Fitting a minibinder to the chaperone FliS

A lone tryptophan stands out among the leucines, isoleucines and charged residues of one largely helical site on FliS, a flagellar secretion chaperone from Gammaproteobacteria. That protein is the target here, and the binder has 66 residues.

Target sequence: MADADVYKALRQYGEVRLRSEVERASPHRLIQMLMEGALDKIRTARLHMQRGNRAEKARHVSWAIAIVEGLQQALDMERGGEIAANLDQLYDYMQRRLVLANMENDPALLDEVEGLLREIKEAWDAVPALLEREAGAAAAAQAGGR

Starting binder: MEEIIERLLGWSDEEILEFFKNVVDEAYEEAKEENGGNSRKITLIVSVVVAMLFQLYEEVERRKKE

Predicted complex (target, then binder):
């Protein structure tokens, strides 16, 4: 009797915790996770390419392409104008290079896309600290008049 | 990020825009200092910063209405 009640309570708690984990990801963190995932798929595809595992390589390249497409779809093209267009064109280029890397089984094209994505990710990861510095500077300027 | 969003919720659009302009200016100066001869990389970095600021503003506006 008590065992059945405890089991149901534990199952319910586990479901709430899993839902809370997904809901806690901020929009910024979700984009980080996508970039990390794309990098991981590109690296894994490169390893399969080196080992001659063409089917697994193609699966991971296709997955990376889908993730980059998701990053591209997250852009606010309506409000972002020419600046969003810069990133849109870069993500489109990366997708075209990944398709070509897959067709030609060329690891240099994977390395090119990985490098571009790392540069984007470095900039993305740096923004929270930049925001906090500027928020602190703004507060100091208002308070001190200096 | 949640801390920054909470601060911006109390700000007018004009105050938020001025803050974003300062963020972009700082990002540009840092990118220029670190990548002085690489115009494409500077453009990339600034573009990423602005893209995040649009996403941040969208989230702030959503929370103000809901």
């Amino acid at each position: 009797m008590a065992d059945a009640d405890v089991y149901k309570a534990l199952r319910q708690y586990g479901e709430v915790r899993l839902r809370s984990e997904v809901e806690r990801a901020s929009p910024h963190r979700l984009i980080q996770m996508l970039m990390e995932g794309a990098l991981d798929k590109i690296r894994t595809a490169r390893l399969h390419m080196q080992r001659g595992n063409r089917a697994e390589k193609a699966r991971h390249v296709s997955w990376a392409i889908a993730i980059v497409e998701g990053l591209q779809q997250a852009l606010d093209m309506e409000r972002g104008g020419e600046i969003a267009a810069n990133l849109d064109q870069l993500y489109d280029y990366m997708q075209r290079r990944l398709v070509l890397a897959n067709m030609e089984n060329d690891p240099a094209l994977l390395d090119e896309v990985e490098g571009l994505l790392r540069e984007i990710k470095e900039a993305w990861d740096a923004v929270p600290a930049l925001l906090e510095r500027e928020a602190g500077a703004a507060a100091a300027a208002q308070a001190g008049g200096r | 990020m949640e801390e920054i969003i909470e601060r911006l919720l109390g700000w007018s659009d004009e105050e938020i825009l001025e803050f974003f302009k300062n963020v972009v200016d700082e990002a540009y100066e840092e990118a220029k200092e670190e990548n002085g001869g690489n115009s494409r990389k500077i453009t990339l970095i600034v573009s990423v910063v602005v893209a995040m600021l649009f996403q941040l503003y969208e989230e702030v506006e959503r929370r103000k209405k809901e």

Every structure and every effect on binding below is a model's presumably reasonable guess, not a measurement. Each trial makes its swaps in the template, the best binder so far, and is judged against it. Swapped residues always belong to the binder, and target residues are marked FliS.

Trial 1. What does valine in place of Met52 do? Prediction: affinity increases greatly. The starting binder has no reliable pose, but this one settles with Val52, in its third helix, against FliS His28, Trp124 and Val127. A compact, branched side chain probably fits where the longer methionine cannot. This becomes the template.

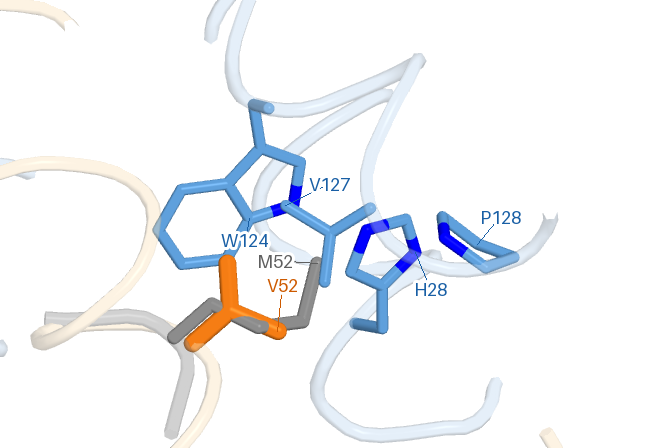
Valine in place of Met52 beside FliS His28, Trp124, Val127 and Pro128, with the old side chain gray, the new one orange and target residues blue. The close-ups each come from a single predicted structure, whose polar contacts are dashed; the text goes by what most predictions agree on, which may be fewer bonds.

Trial 2. How about valine in place of Ile45 and leucine in place of Phe54? Prediction: the pair is expected to enhance affinity. Both trim third-helix side chains. Position 45 eases away from FliS Ala123, while position 54 keeps FliS Arg79 and leaves Gly80. The binder's Lys41 gains a salt bridge to FliS Glu119. Less bulk may let the helix seat better, though neither swap can take sole credit. Both carry forward.

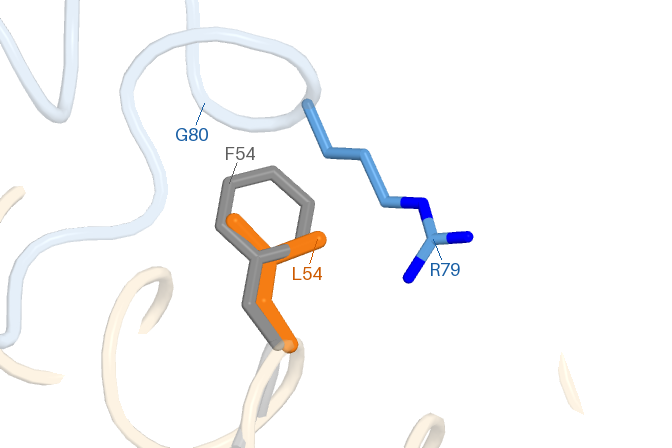
Leucine in place of Phe54, with FliS Arg79 and Gly80.

Trial 3. What follows from tyrosine in place of Trp11 and methionine in place of Thr43? Prediction: the variant underperforms in silico. In a loop, Tyr11 grazes FliS Ala138, where tryptophan had no lasting contact. Met43, like threonine, only brushes FliS Asn86. The binder loses its Lys41 salt bridge but gains one from Glu26 to FliS Arg133, so the contacts offer no clear explanation. The template stays.

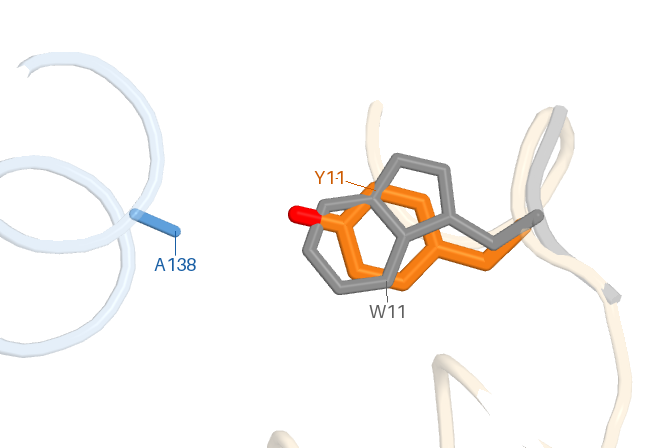
Tyrosine in place of Trp11, with FliS Ala138.

Trial 4. What about lysine in place of Ile4 and methionine in place of Val48? Prediction: affinity falls sharply. No dependable pose remains. In the template, first-helix Ile4 rests on FliS Leu131 and Glu132, while third-helix Val48 nestles among FliS Leu87, Ile120, Ala123 and Trp124. A charge on the first patch or extra length in the second could be responsible. Neither swap is kept.

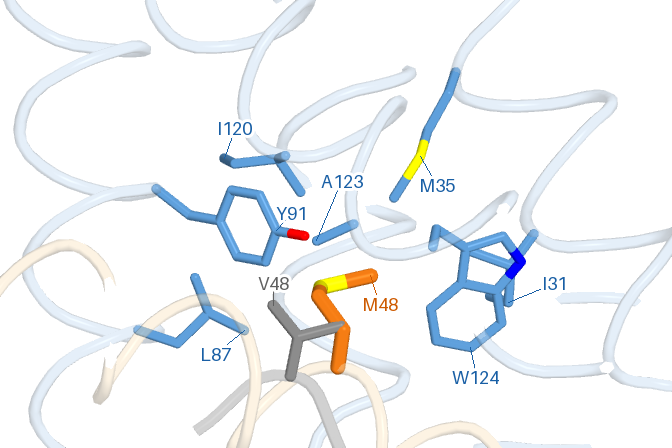
Methionine in place of Val48, with FliS Leu87, Ile120, Ala123 and Trp124.

Trial 5. And isoleucine in place of Arg7, with tyrosine in place of Val48? Prediction: these are expected to reduce affinity greatly. The model cannot place the binder with confidence. Arg7 normally lies against FliS Ala135, and that may matter. Still, both larger residues tried at 48 accompany a lost pose, suggesting a hollow with little spare room. Both swaps are dropped.

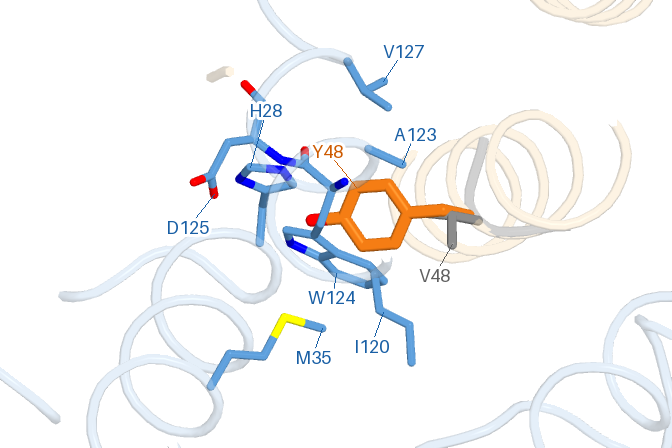
Tyrosine in place of Val48, overlaid on the template's pose near FliS Ile120, Ala123, Trp124 and Val127.

Trial 6. What comes of glutamate in place of Leu44 and histidine in place of Leu56? Prediction: affinity decreases steeply. The pose becomes uncertain. Leu44 had pressed against FliS Glu119 and Ile120, and Leu56 against FliS Leu131. Both swaps put polar groups on greasy contacts, and Glu44 would also face a like charge, so either could do harm. The template is unchanged.

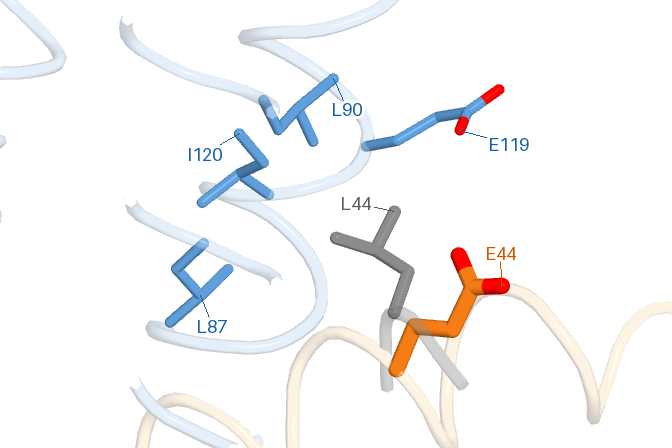
Glutamate in place of Leu44, overlaid on the template's pose near FliS Leu87, Leu90, Glu119 and Ile120.

Trial 7. What does threonine in place of Gln55 do? Prediction: it underperforms badly in silico. Gln55, in the third helix, hydrogen-bonds to the backbone of FliS Pro27 and His28 and leans on Pro27 and Trp124. Threonine keeps only the Pro27 packing, presumably because it is too short to reach the rest. This swap comes alone, so the loss is its own. Glutamine stays.

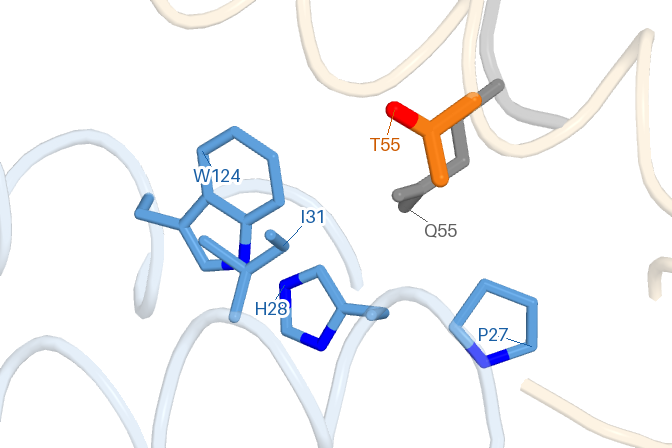
Threonine in place of Gln55, with FliS Pro27, His28, Ile31 and Trp124.

Trial 8. How do phenylalanine in place of Glu26 and leucine in place of Ser47 fare? Prediction: affinity drops a long way. No convincing pose emerges. Second-helix Glu26 had rested on FliS Leu130 and Glu134, despite the latter's matching charge. Little Ser47 had hydrogen-bonded to FliS Asn86 and tucked against Leu87. Either bulky replacement might crowd the interface, and neither is kept.

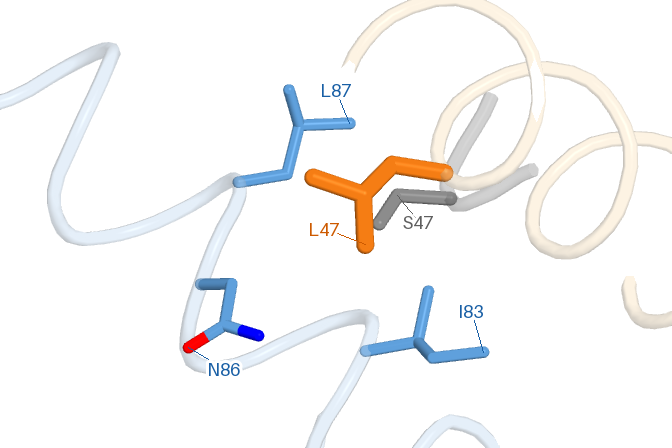
Leucine in place of Ser47, with FliS Ile83, Asn86 and Leu87.

Trial 9. What about proline in place of Leu56 and aspartate in place of Glu58? Prediction: a large reduction in affinity is expected. The binder has no trustworthy pose. Proline removes the leucine that meets FliS Leu131 and probably disrupts the third helix. Aspartate seems milder, retaining the charge Glu58 uses to pair with FliS Arg79. The template stands.

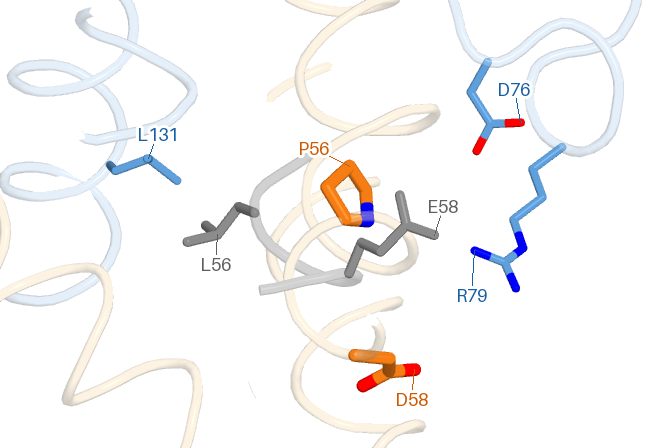
Proline in place of Leu56 and aspartate in place of Glu58, overlaid on the template's pose near FliS Asp76, Arg79 and Leu131.

Trial 10. What happens with tyrosine in place of Arg40 and arginine in place of Lys41? Prediction: affinity decreases. Both original residues, early in the third helix, form salt bridges to FliS Glu119. Tyr40 merely skims FliS Leu90, Leu116 and Glu119, and Arg41 hardly reaches Glu119 despite its charge. Losing these pairings together plausibly explains the decline. The swaps are discarded.

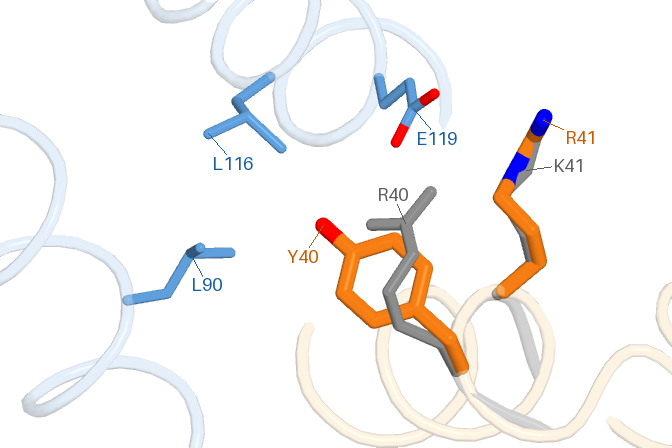
Tyrosine in place of Arg40 and arginine in place of Lys41, with FliS Leu90, Leu116 and Glu119.

Trial 11. What of aspartate in place of Asn22, valine in place of Leu53 and aspartate in place of Glu58? Prediction: the trio outperforms the template in silico. Their own contacts explain little. Positions 22 and 53 still graze FliS Glu134 and Leu131 respectively, and Asp58 still pairs with FliS Arg79 near Asp76. Elsewhere, the binder's Thr43 settles on FliS Asn86, Val49 meets FliS Leu130, and Ser47 bonds to the backbone of FliS Ile83. The Lys41 salt bridge disappears, so it seems dispensable. All three carry forward, and aspartate's acceptance points to proline as the problem in trial 9.

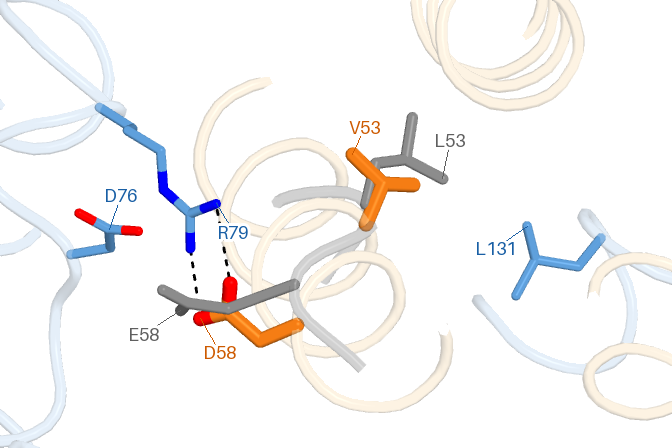
Valine in place of Leu53 and aspartate in place of Glu58, with FliS Asp76, Arg79 and Leu131.

Trial 12. How about glycine in place of Arg7 and serine in place of Leu44? Prediction: affinity decreases dramatically. The model finds no firm placement. Arg7 only brushes FliS Ala135 in this template, though glycine could loosen the first helix. Serine removes most of the hydrocarbon that Leu44 lays against FliS Glu119. Neither swap is adopted.

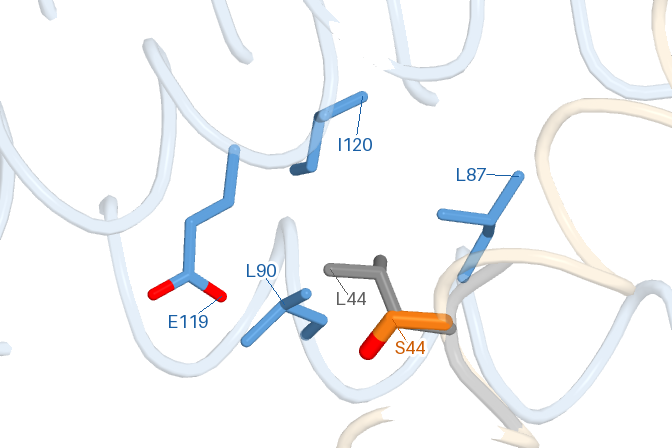
Serine in place of Leu44, overlaid on the template's pose near FliS Leu87, Leu90, Glu119 and Ile120.

Trial 13. What follows from leucine in place of Glu15, tryptophan in place of Phe20 and proline in place of Ala51? Prediction: the variant heavily underperforms in silico. Its pose is unresolved. In the second helix, Glu15 had no persistent target contact and Phe20 only grazed FliS Leu131. Ala51 lightly touched FliS Leu75, Leu87 and Trp124. A proline midway along the main binding helix is the likeliest culprit, though it is not tested alone. The template remains.

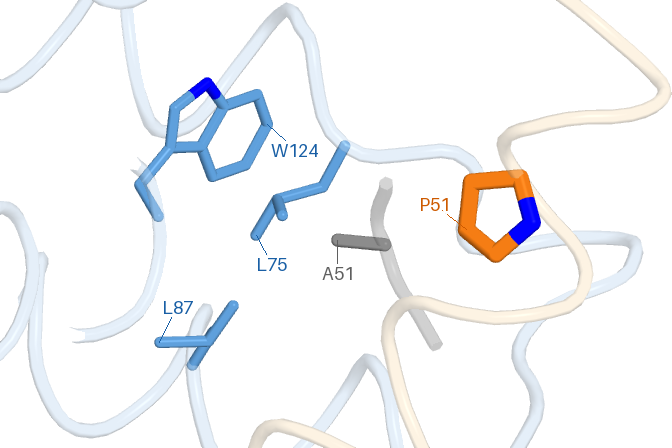
Proline in place of Ala51, overlaid on the template's pose near FliS Leu75, Leu87 and Trp124.

Trial 14. And glutamine in place of Glu26, with leucine in place of Ser47? Prediction: these are expected to reduce affinity substantially. Gln26 stays against FliS Leu130 and Glu134 without the charge repulsion. Leu47 meets FliS Ile83 and Asn86 but gives up serine's backbone hydrogen bond and its contact with FliS Leu87. Together with trial 8, this suggests leucine is too big here. Both swaps are set aside.

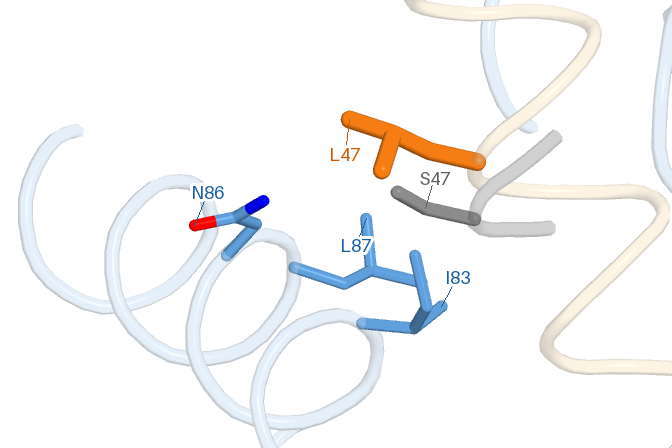
Leucine in place of Ser47, beside FliS Ile83, Asn86 and Leu87.

Trial 15. What do valine in place of Ile4 and glutamine in place of Leu44 do? Prediction: affinity falls severely. The binder lacks a credible pose. Valine shortens the side chain resting on FliS Leu131 and Glu132, which may contribute. But every polar replacement for Leu44, beside FliS Glu119, has now accompanied a lost pose, hinting at a need for hydrocarbon there. The template holds.

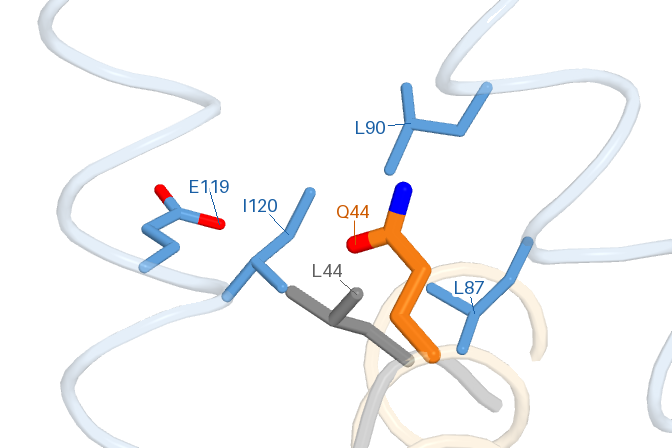
Glutamine in place of Leu44, overlaid on the template's pose near FliS Leu87, Leu90, Glu119 and Ile120.

Trial 16. How do alanine in place of Ser47 and glutamine in place of Ala51 fare? Prediction: affinity increases. Ala47 gives up serine's hydrogen bond but fits against FliS Ile83 and Leu87, so smallness seems to matter more than the hydroxyl. Where Ala51 made only glancing contacts, Gln51 lies against FliS Leu75, Asp76 and Trp124 and hydrogen-bonds to the Asp76 backbone. It appears to fill a gap, although the swaps' effects cannot be separated. Both enter the template.

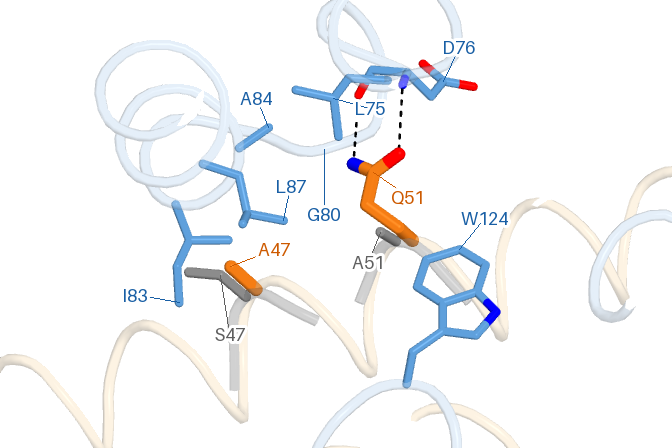
Alanine in place of Ser47 and glutamine in place of Ala51, with FliS Leu75, Asp76, Ile83, Leu87 and Trp124.

Trial 17. What about glutamine in place of Glu26 and isoleucine in place of Leu44? Prediction: affinity is essentially unchanged. Gln26 keeps its contacts and sheds the repulsion from FliS Glu134, with no evident benefit. Ile44 holds FliS Glu119 and Ile120 while trading Leu87 for Leu90. This supports a hydrophobic preference at 44 and further implicates Leu47 in trial 14. The template stays.

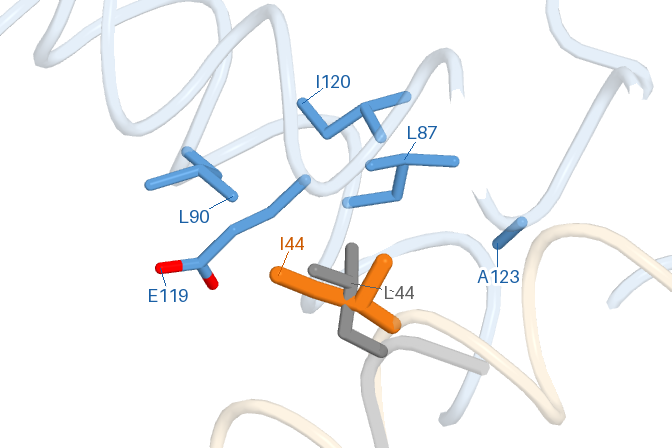
Isoleucine in place of Leu44, with FliS Leu87, Leu90, Glu119, Ile120 and Ala123.

The best design is the one from trial 16, which carries the swaps of trials 1, 2, 11 and 16. It far outperforms the starting binder in silico, with a confidently predicted interface.

Final binder: MEEIIERLLGWSDEEILEFFKDVVDEAYEEAKEENGGNSRKITLVVAVVVQVVLQLYDEVERRKKE

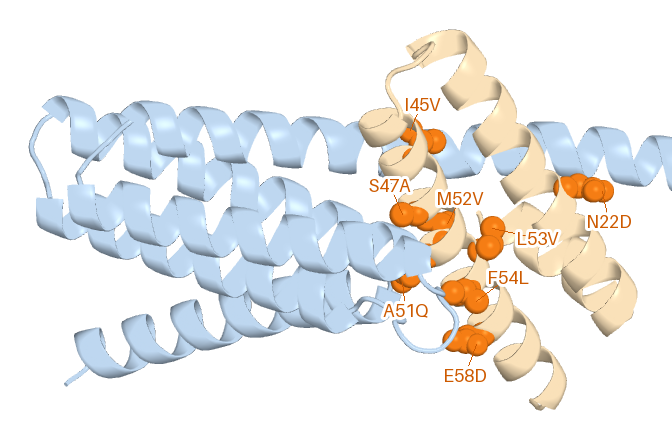
The whole final complex, with FliS pale blue, the binder pale orange and side chains that differ from the start as orange spheres.

So what does FliS want? The predictions favor a binder whose third helix carries the interface, with compact valines at 48 and 52 beside FliS Trp124, leucine or isoleucine at 44, and a small residue at 47 against FliS Ile83 and Leu87. They favor glutamines at 51 and 55, long enough to reach Trp124 and able to bond to nearby target backbone. An acid at 58 pairs with FliS Arg79, while the binder's Ile4, Phe19, Val23 and Leu56 give FliS Leu131 hydrophobic cover.

The predictions disfavor methionine at 52 and threonine at 55, each compared in isolation. From combined swaps, they also argue against bulk at 47 or 48, polar residues at 44, giving up both salt bridges from 40 and 41 at once, and proline within the third helix.